# Designing a minibinder for the END3 EH domain

The target is the EH domain of actin cytoskeleton-regulatory complex protein END3 from Debaryomyces hansenii.

Target sequence: EIKKYWEIFQGLNPVDNKITGDKASTVLKNSRLKDDQLSQIWDLSDIDSDGKLDFEEFCITMRLIFDLVNGNQQSLPSELPSWLVPASKAH

Starting binder sequence: NNALQIYYQPEYLPLLLALSALHVNIKEAPPSDKKKIRRIKRTASELKKELIKLDKASGEITELAREYKNMAYSYVDKIEKLVKEKQ

Predicted complex (target, then binder):
């Protein structure tokens, strides 16, 4: 599963190991989630608030989409749960 | 129960998104870049095998999962066509 996420990330042609929202949007719209849901997921995933996603943040994006689509959550949380925050980005 | 199992439940969505990204890659690949086209062909074959395996292992699925499955197969066809055209 992580290998699949890596393949998706690489398919978006990252620059300096990050992908932009425009590139991500092209692929993520296939999830059939509404644009406002995808925007909220992006805001939660872009932990560094730099307008780009590295692979760890992209994996968070995929987990949030997956949880919402499978009905594990009815709505997105207001904050990223602490267990999803990568150790490299936690304080 | 295993929390990791919940996140890795067999789902068509990761396969669909991987195939969608690969479709972008093959559309952008110049025909002269034979190494890239060959890698895309190999990756598409691997993802197609996973899609078929999931399809065979799945029992009843939701209408949304069925949509994802159908879209994933459609991307496989588009990628295979483009690979053939650029070889």

All structures and binding changes described here are computed predictions, not measurements.

## Binder helices 1 and 3

Q: The starting design, our first incumbent, has no reliable placement on the target, so its contacts are unknown. What does L15M in helix 1 do?

A: The design ranks about the same, and the incumbent stays. Exchanging one hydrophobic side chain for another leaves the placement unresolved.

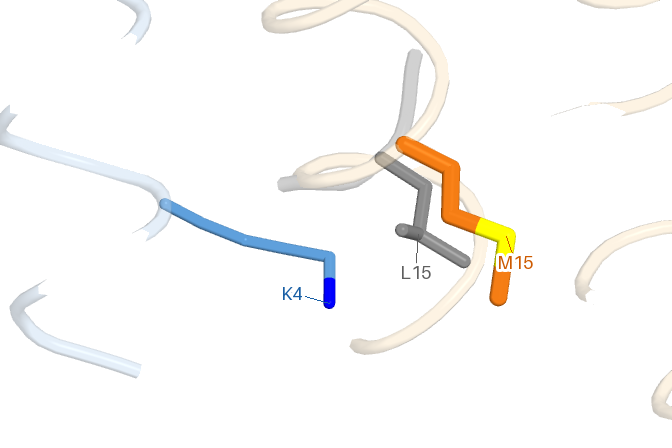
L15M near target Lys4, with the old side chain in gray, the new one in orange and target residues in blue. These views use one predicted model apiece and draw its polar contacts as dashes; only those that persist from model to model count as bonds in the text.

Q: Binder Asn25, also in helix 1, has no assignable partners. How does N25Y fare?

A: Predicted affinity decreases. The model still cannot settle the binder on the target, so contacts offer no explanation.

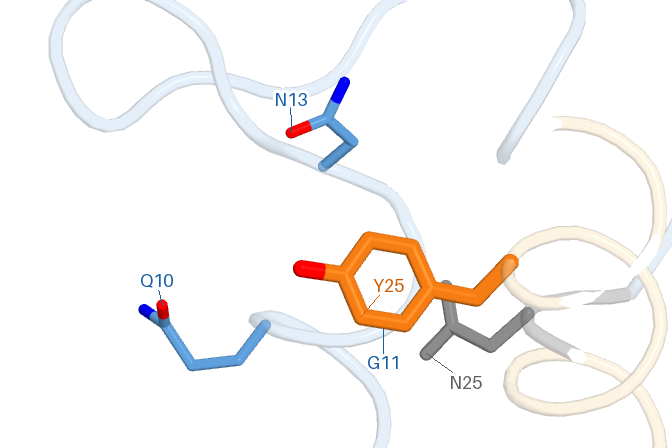
N25Y beside target Gln10, Gly11 and Asn13.

Q: Y68V replaces a helix 3 aromatic ring, whose contacts are likewise unknown, with a small branched side chain. What follows?

A: This design ranks lower. Valine offers less surface, but the docking is too uncertain to establish a cause.

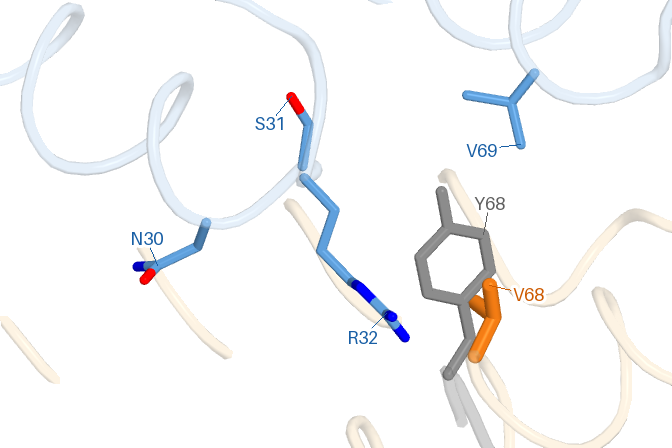
Y68V with target Asn30, Ser31, Arg32 and Val69.

Q: What happens when A21M lengthens another helix 1 side chain with no known partners?

A: The design is expected to be a weaker binder. Its position remains undefined, leaving the reason open.

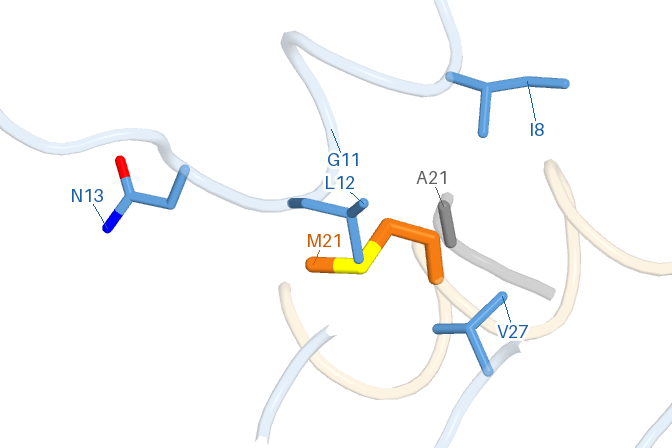
A21M among target Ile8, Gly11, Leu12, Asn13 and Val27.

Q: Binder Pro10 lies early in helix 1, its contacts also undetermined. What is the effect of P10N?

A: Predicted affinity increases greatly, and this design becomes the incumbent. The binder now takes a well-defined position, with Asn10 resting against target Phe66 and hydrogen bonding to target Asn70. The amide probably supplies a polar anchor that proline cannot, and removing proline may also relax the local backbone.

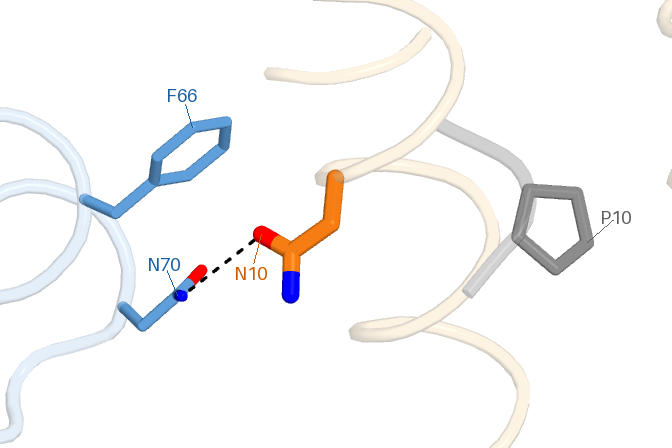
P10N near target Phe66 and Asn70, with the old binder laid onto the new pose.

## Around target Val27 and Phe66, and the periphery

Q: Binder Ser20 in helix 1 touches target Val27 and hydrogen bonds to target Asn30. How does S20N compare?

A: It ranks far lower. Asn20 keeps both interactions, so the contacts do not explain the drop. The larger side chain may fit poorly where the helix lies close to the target.

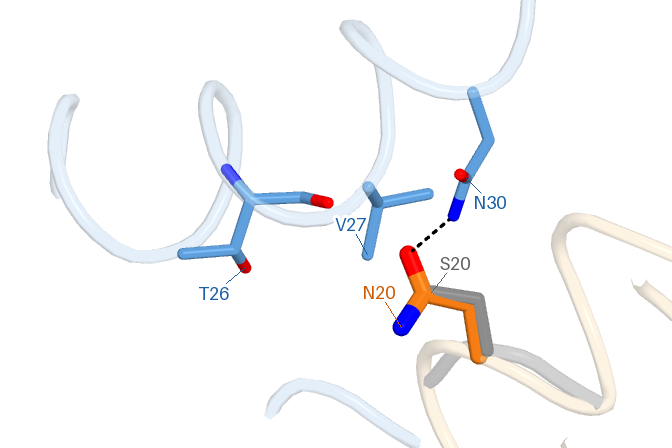
S20N beside target Thr26, Val27 and Asn30.

Q: Binder Arg39 in helix 2 makes no consistent contact with the target. What does R39K change?

A: Predicted affinity is essentially unchanged, and arginine stays. Lys39 also lacks a regular partner, and keeping the charge at a site outside the interface plausibly disturbs little.

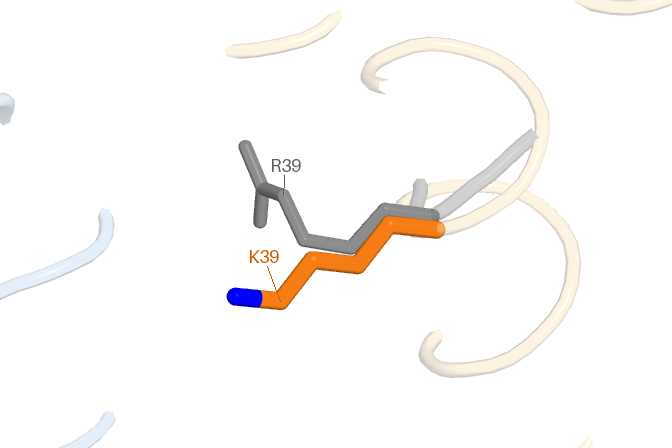
R39K, with no target residue close enough to be drawn.

Q: Binder Asn10 meets target Phe66 and hydrogen bonds to target Asn70. What comes of N10L, similar in size but nonpolar?

A: The substitution is predicted to destabilize the complex. Leu10 touches both target residues but cannot make the hydrogen bond. Two other hydrogen bonds disappear, from binder Gln9 to target Asn70 and from binder Glu28 to target Asn13. Packing alone seems a poor replacement for polar pairing here.

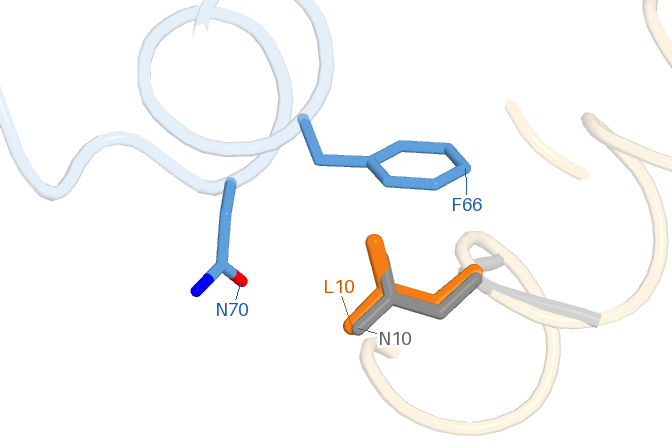
N10L with target Phe66 and Asn70.

Q: Binder Leu13 in helix 1 lies against target Ser31 and Phe66. How does L13H fare?

A: The two designs rank about level, so leucine remains. His13 keeps both contacts and adds a hydrogen bond to target Ser31, while binder Asn10 loses its contact with target Phe66. The gain and loss may offset each other.

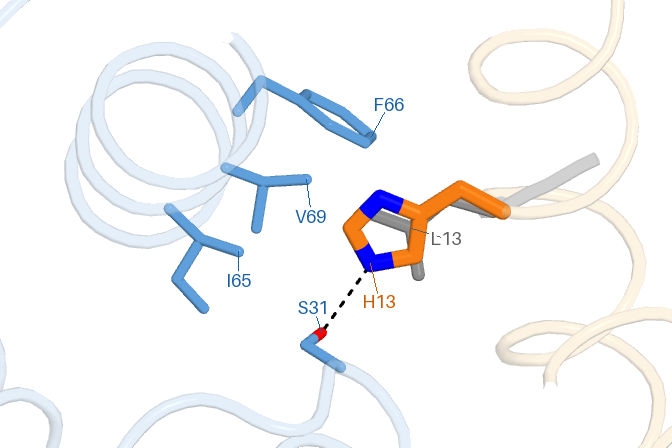
L13H among target Ser31, Ile65, Phe66 and Val69.

Q: Binder Leu17 in helix 1 nestles among target Ile8, Val27 and Met62. What does L17T do?

A: Predicted affinity decreases sharply, and the binder can no longer be placed reliably. Threonine, shorter and more polar, probably fails to fill this hydrophobic patch, suggesting that Leu17 is a central anchor.

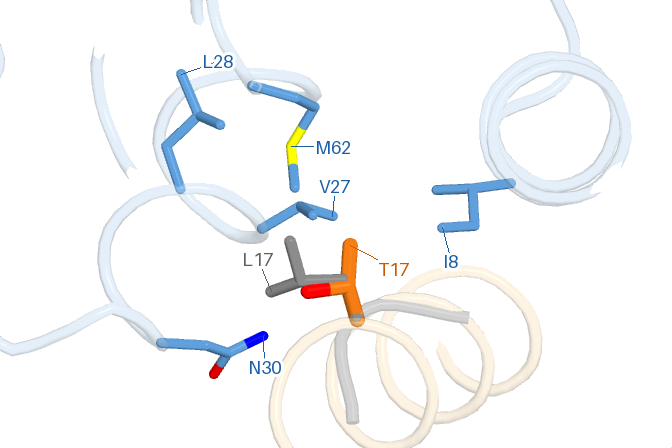
L17T with target Ile8, Val27, Leu28, Asn30 and Met62.

Q: In helix 3, binder Leu64 leans on target Arg32. What is the result of L64N?

A: The design ranks lower. Asn64 leaves target Arg32 and only grazes target Val69, although binder Met71 gains contact with target Asn30. Leucine is likely the better match for the nonpolar stretch of the arginine side chain.

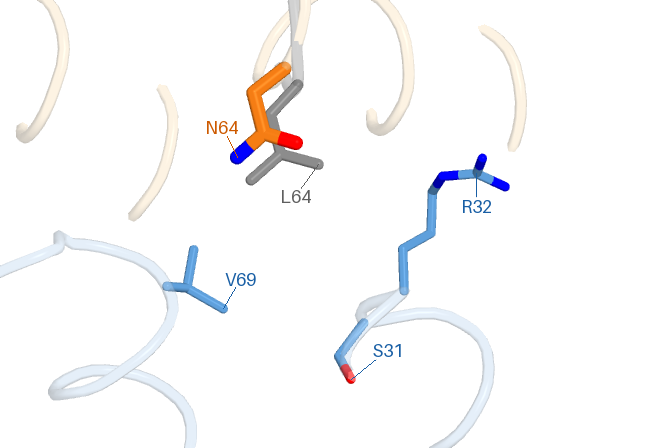
L64N near target Ser31, Arg32 and Val69.

Q: N10Y puts an aromatic ring where binder Asn10 engages target Phe66 and Asn70. What happens?

A: The design is expected to be a much weaker binder. Tyr10 touches Phe66 but makes no hydrogen bond to Asn70. Leucine lacks that bond too, and tyrosine's bulk may account for the larger penalty.

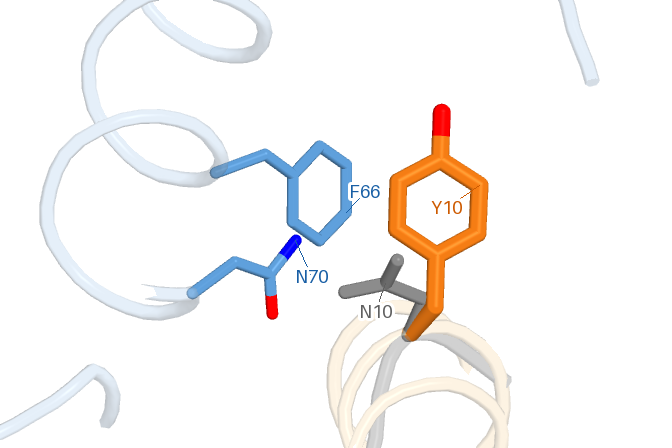
N10Y beside target Phe66 and Asn70.

Q: S20A removes the hydroxyl from binder Ser20, which contacts target Val27 and hydrogen bonds to target Asn30. How does it rank?

A: It ranks about the same, and serine is retained. Ala20 keeps the Val27 contact without the hydrogen bond. Since asparagine keeps that bond yet ranks far lower, small size appears to matter more than hydrogen bonding.

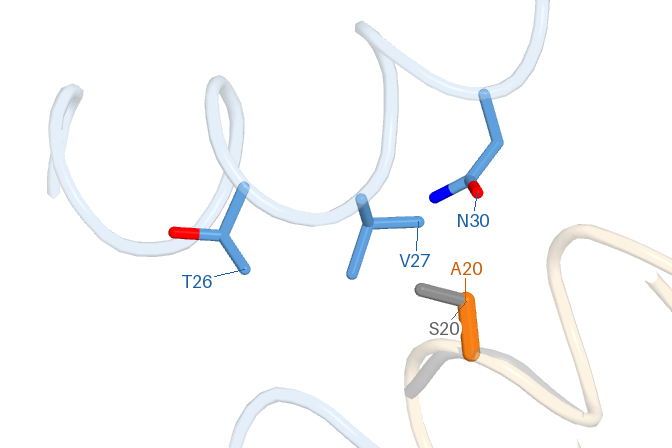
S20A with target Thr26, Val27 and Asn30.

Q: What if L13Y replaces the binder leucine next to target Ser31 and Phe66?

A: The substitution is predicted to destabilize the complex severely. Tyr13 reaches target Asn30, Ser31, Met62, Ile65 and Phe66, but binder Ser20 loses its packing with target Val27, as does binder Tyr75 with target Asn30. A site that accepts leucine or histidine may hold tyrosine only by displacing other parts of the interface.

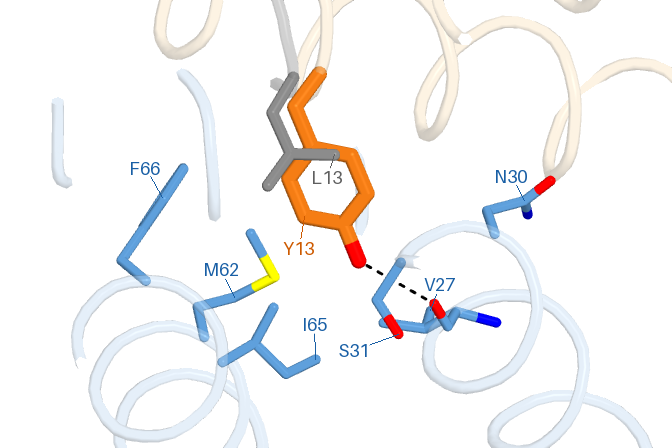
L13Y among target Val27, Asn30, Ser31, Met62, Ile65 and Phe66.

## The target's N-terminal helix and adjoining loop

Q: Binder Pro14 in helix 1 touches target Lys4 and Phe66. What does P14Y do?

A: Predicted affinity increases, and P14Y joins P10N in the incumbent. Tyr14 contacts target Lys4, Tyr5 and Phe66 and hydrogen bonds to the backbone of target Glu1. Binder Glu11 gains a salt bridge with target Lys4, and binder Tyr68 meets target Val69.

In exchange, binder Gln9 loses its hydrogen bond to target Asn70, and binder Leu13 and Leu17 part from target Ser31 and Ile8, respectively. The ring's reach along the target helix, together with the new salt bridge, probably outweighs these losses.

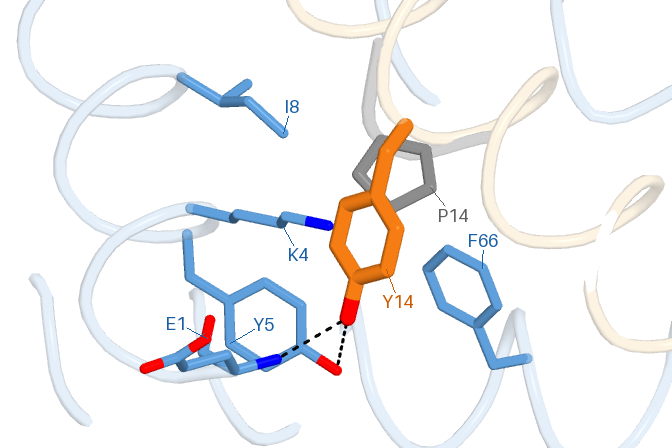
P14Y with target Glu1, Lys4, Tyr5, Ile8 and Phe66.

Q: Binder Lys36 in helix 2 just brushes target Asn13, a loop residue. How does K36R fare?

A: The design ranks higher and becomes the incumbent. Arg36 sits more fully against Asn13, perhaps because of its broad guanidinium group. Binder Tyr14 trades target Tyr5 and Phe66 for contact with Ile8 and a hydrogen bond to Glu7. Target Ile8 also regains binder Leu17 while losing binder Ala21, so some of the benefit may come from these wider shifts.

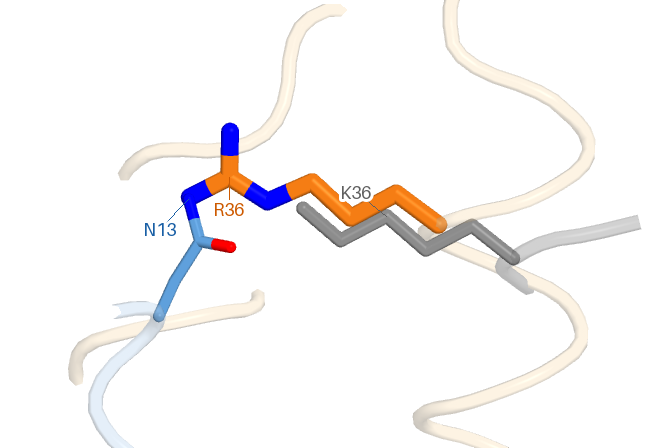
K36R beside target Asn13.

Q: Binder Asn25 lies against target Gly11 and hydrogen bonds to its backbone. What follows from N25T?

A: The design is expected to be a weaker binder. Thr25 only skims target Gly11 and Asn13, while binder Leu22 loses contact with the former and binder Arg36 with the latter. Threonine is probably too short to reproduce the backbone hydrogen bond.

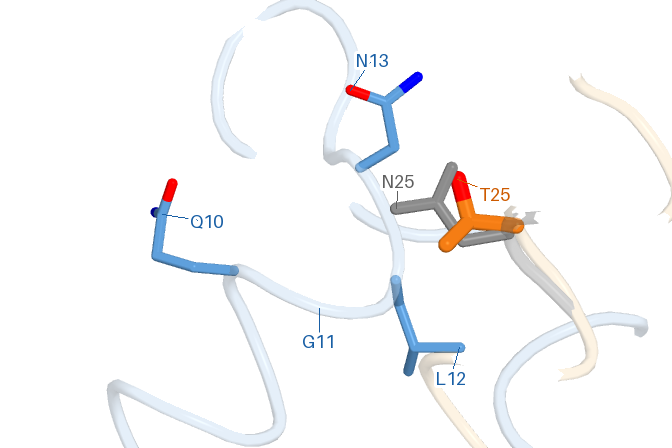
N25T near target Gln10, Gly11, Leu12 and Asn13.

Q: N25R places a long, charged side chain where binder Asn25 bonds to target Gly11. What is its effect?

A: Predicted affinity decreases steeply. Arg25 makes only glancing contact with target Gln10 and Gly11. Binder Leu22 separates from target Gly11, and binder Val24 from target Lys23 and Thr26. Together with threonine and the earlier tyrosine, this suggests that the site favors asparagine's particular length and hydrogen-bonding geometry.

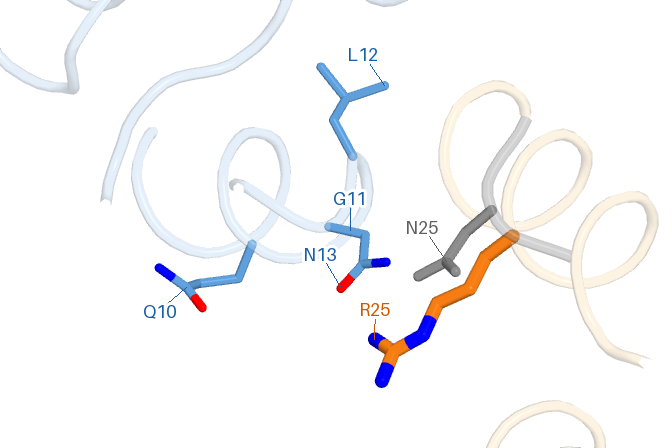
N25R with target Gln10, Gly11, Leu12 and Asn13.

## The whole interface

The best design overall carries P10N, P14Y and K36R. It ranks far higher than the start and has a confidently modelled interface.

Final binder sequence: NNALQIYYQNEYLYLLLALSALHVNIKEAPPSDKKRIRRIKRTASELKKELIKLDKASGEITELAREYKNMAYSYVDKIEKLVKEKQ

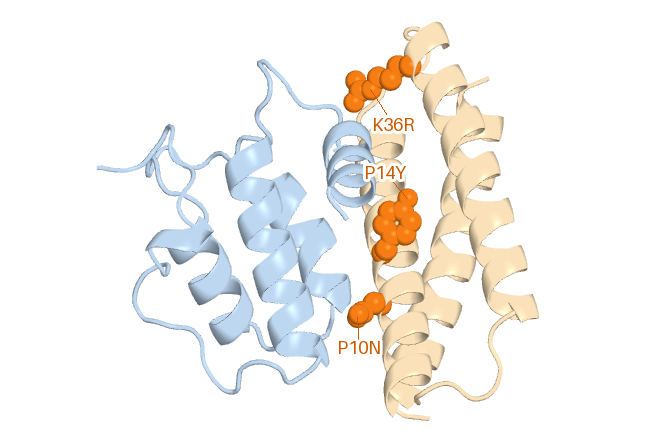
The final complex, with the target in pale blue, the binder in pale orange and side chains that differ from the start as orange spheres.

The predictions favor a binder whose helix 1 lays hydrophobic side chains along the target between two polar anchors. In the center, binder Leu17 covers target Ile8, Val27 and Met62. On either side, binder Asn10 hydrogen bonds to target Asn70, and binder Asn25 to the backbone of target Gly11. Binder position 20 suits a small residue, serine or alanine, and position 13 a medium one, leucine or histidine. Position 14 has room for tyrosine beside target Lys4, Glu7 and Ile8.

On the supporting helices, the predictions prefer binder Arg36 against target Asn13 and binder Leu64 against target Arg32. Binder Tyr68, which hydrogen bonds to the backbone of target Ser31 in the final model, also looks worth keeping. Salt bridges link binder Glu11, Glu28 and Glu67 to target Lys4, Lys23 and Arg32, respectively, though no substitution tests them directly.

The predictions argue against shortening binder Leu17 or Leu64 to a polar residue, replacing either anchoring asparagine, or crowding positions 13 and 20, even when the larger side chain touches more of the target.